Interviewer: The target is the bacterial molybdopterin synthase catalytic subunit.

Target sequence: MSAIIEAYTTEQPFEFASCYHAFQQQETDATGTVVIHHGKVKYPGKQVVAFSHVVLSPLIADPDAALTEVGRKAANQCDLHQVFIAHRLGVVGRGDDVLLVIASAATRKQAFAGCAWIVDEIKRENIIQLIERT

Starting minibinder: MSEHEARKRAKKAVHEYLKERGYNPIPFIVVEAEETDDGWIVSGVAAARVEENGDLNILYFKVKVFEDGSVTVEEVSKEYVRSLRQ

Designer: All structures and binding effects here come from computed predictions, not laboratory measurements.

Interviewer: Rate the binder swaps Val30Ile, Ala47Met and Leu56Met together: do they help, hurt or do nothing?

Designer: They hurt predicted binding badly. In the starting design, our template, Val30 makes a backbone hydrogen bond to target Glu6, Ala47 rests on target Ser18, and Leu56 on target Ser18 and His21. The variant has no reliable placement. Methionines may crowd that helix, but no swap is isolated.

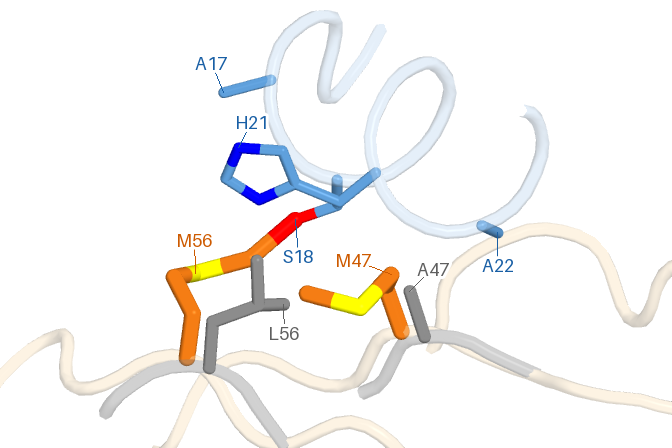
Ala47Met and Leu56Met near target Ser18 and His21, with old side chains gray, new ones orange and target residues blue. Each close-up shows one of several predicted models, with close polar atoms joined by dashes; the text goes by what most predictions agree on, which may be fewer bonds.

Interviewer: Is Arg85Ser enhancing, neutral or detrimental?

Designer: Detrimental, by the prediction. Arg85 lies against target Met1 and Ile4 and hydrogen-bonds to the backbone of target Ser2. Serine only grazes Met1, probably being too short to cover this patch.

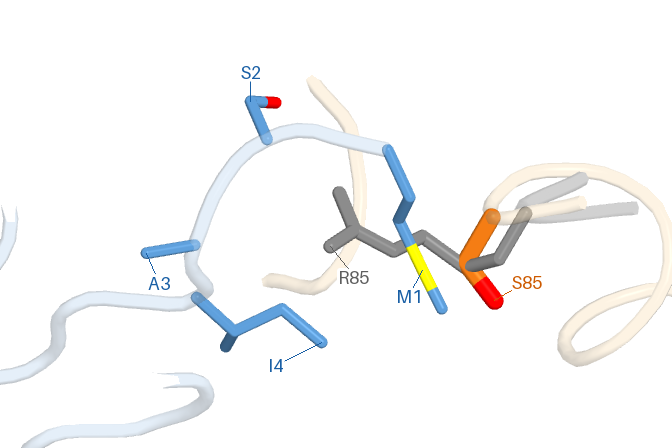
Arg85Ser beside target Met1, Ser2 and Ile4.

Interviewer: Imagine the template with Arg49Met, Leu56Arg and Lys78Glu. How does affinity compare?

Designer: It is predicted to be far lower. Arg49 loses its salt bridge to target Glu15, Leu56 its packing on target Ser18 and His21, and Lys78 its hydrogen bond to target Gln25. The replacements hardly reach the target, and any of these losses could contribute.

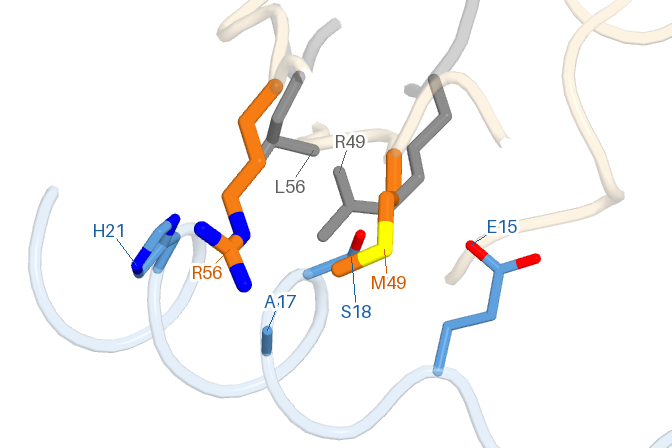
Leu56Arg and Arg49Met near target Glu15, Ser18 and His21.

Interviewer: True or false: a design with Glu16Asp, Lys19Val and Pro27Val binds about as well as the template?

Designer: False; it is predicted to bind better and becomes the template. Pro27 touches target Tyr8, while valine also reaches target Cys19 and Phe84. Nearby, binder Ile29 gains target Phe23, though Ile26 trades target Cys19 for Glu15 and Val31 leaves target Ile4. Valine suits strands and hydrophobic patches, a plausible explanation. Binder positions 16 and 19 make no lasting contact before or after, but could still contribute.

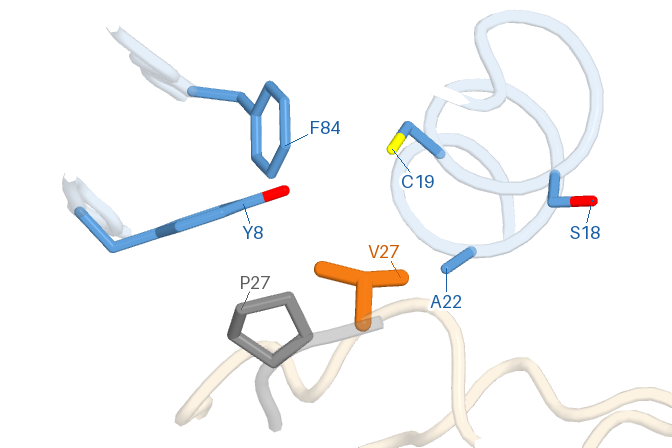
Pro27Val among target Tyr8, Cys19 and Phe84.

Interviewer: How would binding shift with Arg85Asn?

Designer: It is expected to stay about level, so the template keeps arginine. Asparagine gives up target Met1 and the Ser2 hydrogen bond but still rests on target Ile4. Serine lacks that contact, which suggests Ile4 matters more than the positive charge.

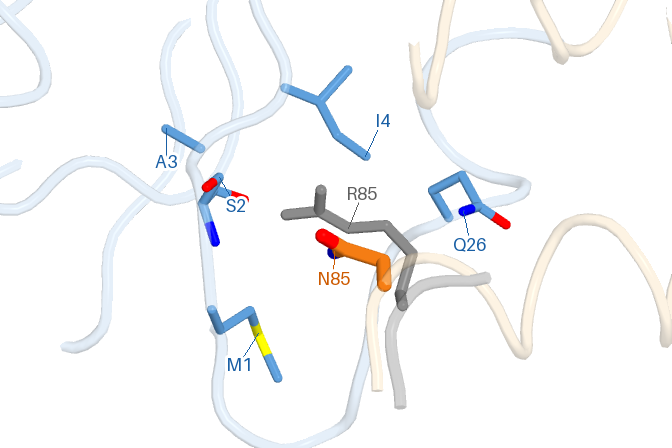
Arg85Asn beside target Met1, Ser2 and Ile4.

Interviewer: Does Val27Phe help, hurt or do nothing?

Designer: It hurts severely in the prediction. Valine fits against target Tyr8, Cys19 and Phe84, whereas the phenylalanine design finds no dependable pose. The ring is probably too large for the space.

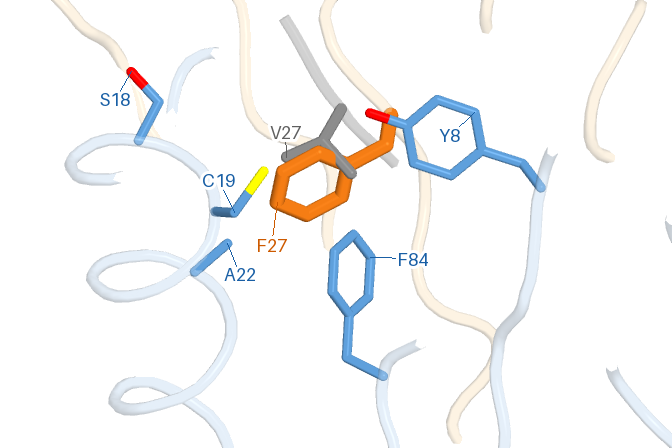
Val27Phe near target Tyr8, Cys19 and Phe84.

Interviewer: How would you classify Glu67Lys?

Designer: As neutral for predicted affinity, and it is not kept. Neither side chain on this binder loop holds a target contact, which likely explains why reversing the charge matters little.

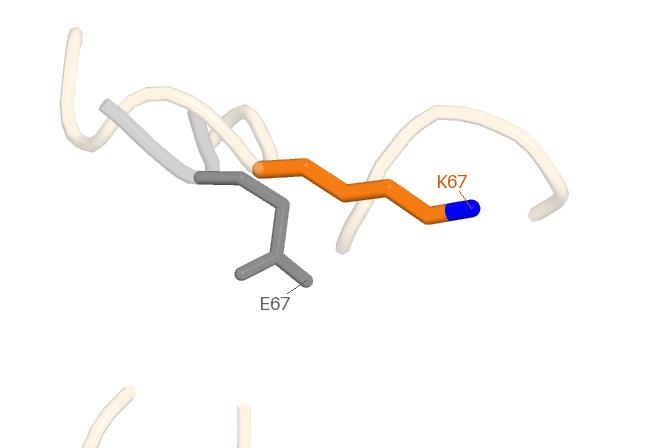
Glu67Lys, with no target residue close enough to draw.

Interviewer: Picture a design differing only by Ala46Val. How does it compare?

Designer: Computed affinity is comparable, so alanine stays. Its neighbors in the binder strand touch the target, but position 46 makes no regular contact as either residue. Strand side chains alternate sides, so it presumably faces away.

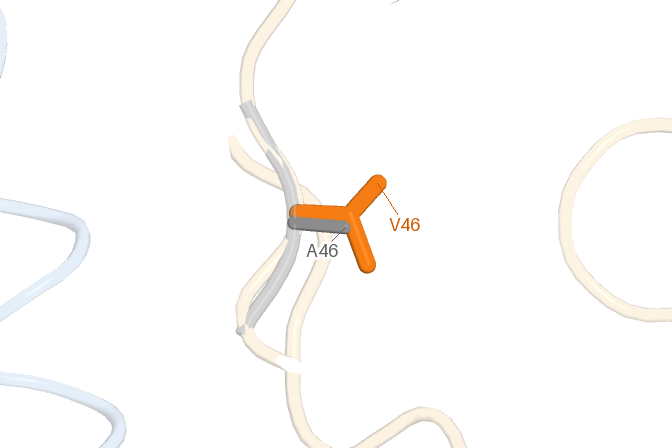
Ala46Val, with no target residue in drawing range.

Interviewer: The claim is that Lys8Arg, Ile29Val and Val45Gln together leave binding about equal. True?

Designer: False; predicted binding is much worse. In the template, Lys8 pairs with target Asp62, Ile29 nestles against target Glu6, Ala22, Phe23 and Phe84, and Val45 meets target Gln25. No trustworthy pose emerges for the variant. Shrinking one hydrophobic side chain and making another polar may undermine the packing, though the swaps cannot be separated.

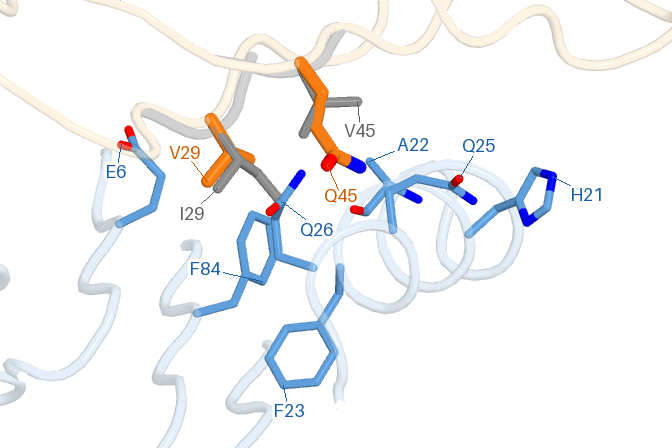
Ile29Val and Val45Gln near target Ala22, Phe23, Gln25 and Phe84, with the variant laid onto the earlier design's pose.

Interviewer: What happens to binding with His4Asp, Arg7Val and Val19Arg?

Designer: It is predicted to weaken sharply. His4 hydrogen-bonds to target Asp62 and touches target Asp64 and Ala65. Arg7, although near the like-charged target Arg72, bonds to target Glu6 and the Ile5 backbone. Neither replacement holds a contact, and binder position 19 still has none. Adding negative charge and removing positive charge beside these acidic residues may be costly. Binder Val27 and Ile29 also lose some packing.

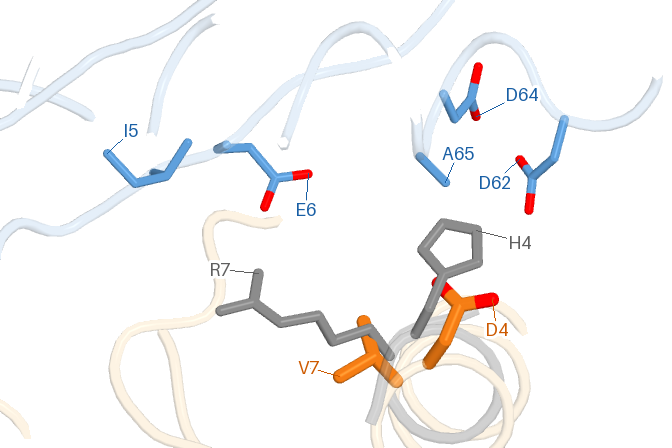
His4Asp and Arg7Val near target Ile5, Glu6, Asp62 and Asp64.

Interviewer: How do you rate Val45Lys?

Designer: It hurts predicted binding greatly. Valine simply leans on target Gln25. Lysine adds packing and hydrogen bonds to target Gln26 and the backbone of target Ala22 and Phe23. Yet binder His4 loses target Asp62, and Ala47 loses target Ser18. The longer, charged side chain may shift the binder and be costly to bury, so extra local contacts can mislead.

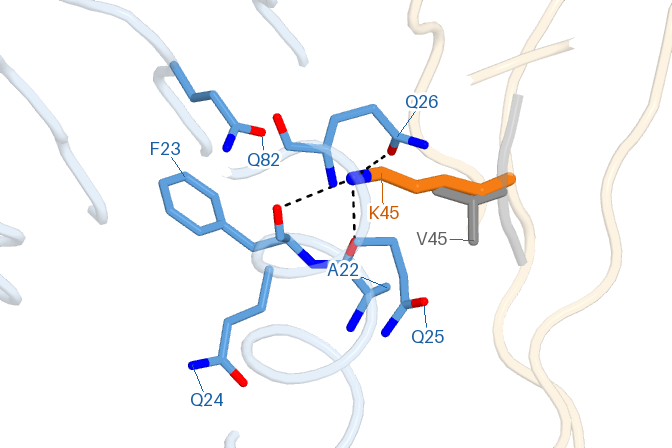
Val45Lys beside target Ala22, Phe23, Gln25 and Gln26.

Interviewer: Is Gln86Val enhancing, neutral or detrimental?

Designer: Neutral in the prediction, and the template stands. The binder's terminal glutamine only brushes target Met1 and valine holds no contact, so there seems little to lose.

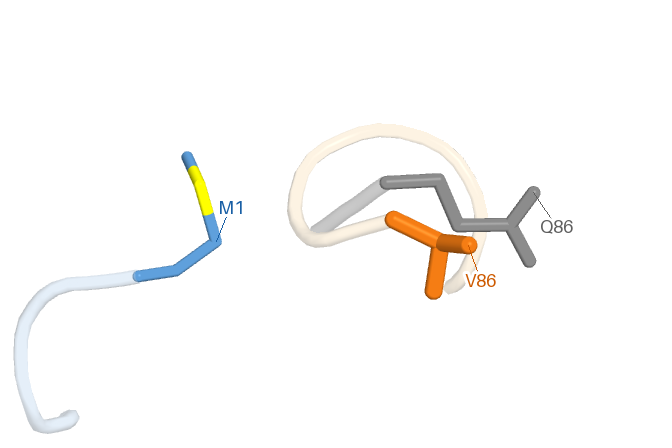
Gln86Val near target Met1.

Interviewer: Suppose the template takes Val27Leu, Val30Leu and Arg82Glu. Where does affinity land?

Designer: Far lower, as modelled, with no convincing pose. The template has Val27 in its hydrophobic patch, Val30 backbone-bonded to target Glu6, and Arg82 bonded to the backbone of target Gln25. Leucine at 27 might crowd the site as phenylalanine seems to, but glutamate also cannot donate arginine's hydrogen bond, so the cause remains open.

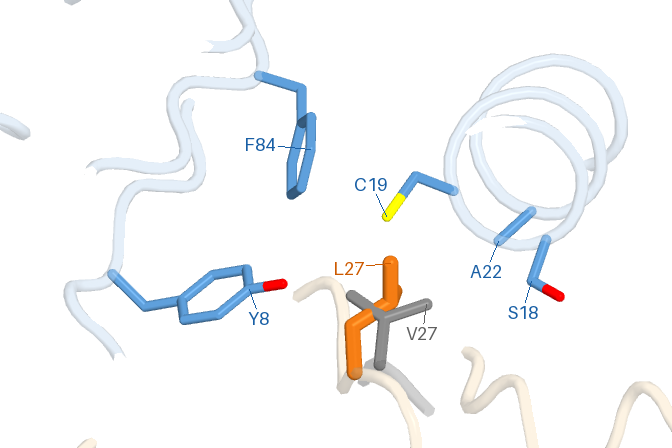
Val27Leu near target Tyr8, Cys19 and Phe84.

Interviewer: True or false: Ile29Val, Tyr60Leu and Arg85Ala leave binding about the same?

Designer: False; the design is predicted to bind far worse. Val29 keeps most of isoleucine's partners but loses target Phe23. Leu60 lacks tyrosine's hydroxyl and scarcely meets target Gln25, whose hydrogen bond from binder Lys78 also disappears. Ala85 only skims target Met1 and Ile4. These losses may add up.

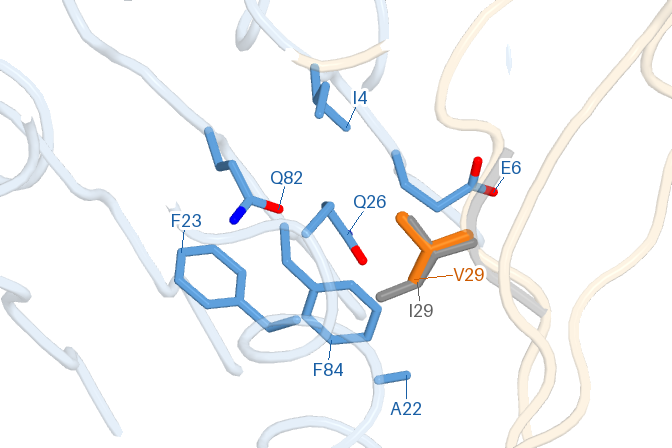
Ile29Val near target Glu6, Ala22, Phe23 and Phe84.

Interviewer: How would binding shift with Val14Ala?

Designer: It is predicted to strengthen, making this the template. Neither residue has a steady target contact. Binder Lys11 gains packing on target Glu6, while Arg49 loses a hydrogen bond to target Ser18, which does not clearly explain the gain. Alanine favors helices and may let this binder helix settle better.

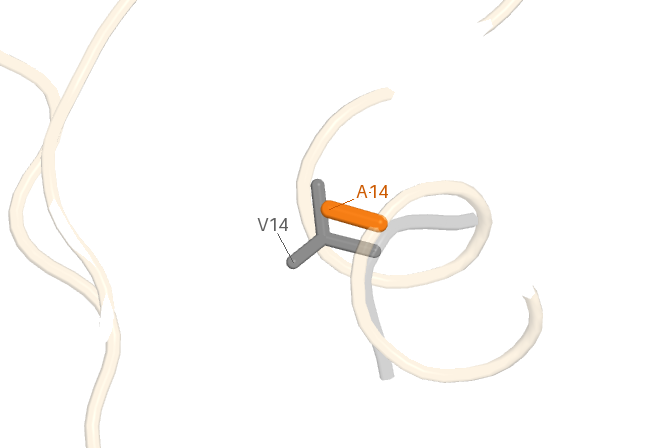
Val14Ala, with no target residue near enough to show.

Interviewer: Do His4Val, Tyr60Thr and Arg85Met help, hurt or do nothing?

Designer: Together they hurt predicted binding. Val4 cannot make histidine's hydrogen bond to target Asp62, Thr60 loses target Gln25, and Met85 lets go of the target's N-terminus. Binder Lys78 and Arg82 also lose their bonds to Gln25. A salt bridge gained between binder Lys8 and target Asp62, with some new packing, apparently does not compensate.

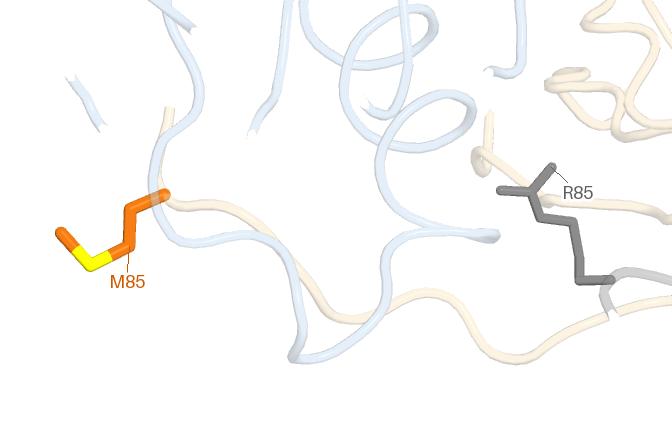
Arg85Met, with the old binder laid onto the new pose and no target residue close enough to draw.

Interviewer: How would you classify His4Phe, Val45Tyr and Ala47Thr?

Designer: Strongly detrimental to predicted affinity. Phe4 keeps target Ala65 but loses Asp62. Tyr45 extends from target Gln25 to Ala22 and Gln26, and Thr47 hydrogen-bonds to target Ser18. Meanwhile binder Ile29 loses target Phe23, and Lys78 loses target Gln25. As with Val45Lys, added bulk against the target helix may disturb other contacts, though no swap is isolated here.

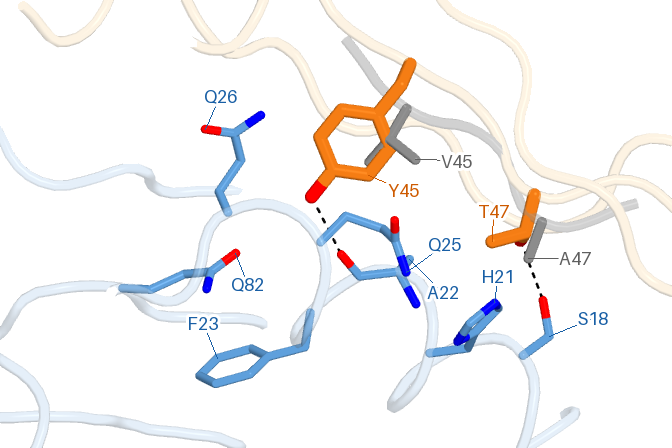
Val45Tyr and Ala47Thr near target Ser18, Ala22, Gln25 and Gln26.

Interviewer: Which design is best overall?

Designer: The one carrying Val14Ala, Glu16Asp, Lys19Val and Pro27Val. It is predicted to bind far better than the start, with a confidently modelled interface.

Its sequence is: MSEHEARKRAKKAAHDYLVERGYNPIVFIVVEAEETDDGWIVSGVAAARVEENGDLNILYFKVKVFEDGSVTVEEVSKEYVRSLRQ

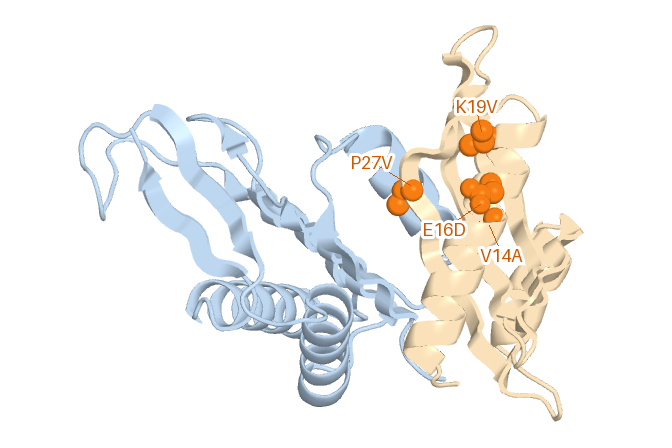
The whole final complex, with the target pale blue, the binder pale orange and side chains that differ from the start as orange spheres.

Interviewer: What does this target want from a binder?

Designer: The predictions favor closely fitted hydrophobic side chains on the binder's strands: Val27 against target Cys19 and Phe84, Ile29 against target Ala22, Phe23 and Phe84, and compact Val45 and Ala47 beside Leu56 and Ile58 along the target helix. Binder Val30 adds a backbone bond to target Glu6.

Around that core, they favor positive charges, with binder Arg7 and Lys11 at target Glu6 and Arg49 at target Glu15. Hydrogen-bond donors complete the rim: binder His4 at target Asp62, and Tyr60, Lys78 and Arg82 at target Gln25. Most of these preferences rest on combined swaps or retained contacts, so their individual weights are uncertain.

Single swaps give firmer guidance. The predictions favor alanine over valine at binder position 14 and a side chain at 85 that reaches target Ile4, as arginine or asparagine does. They argue against phenylalanine at 27, lysine at 45 and serine at 85.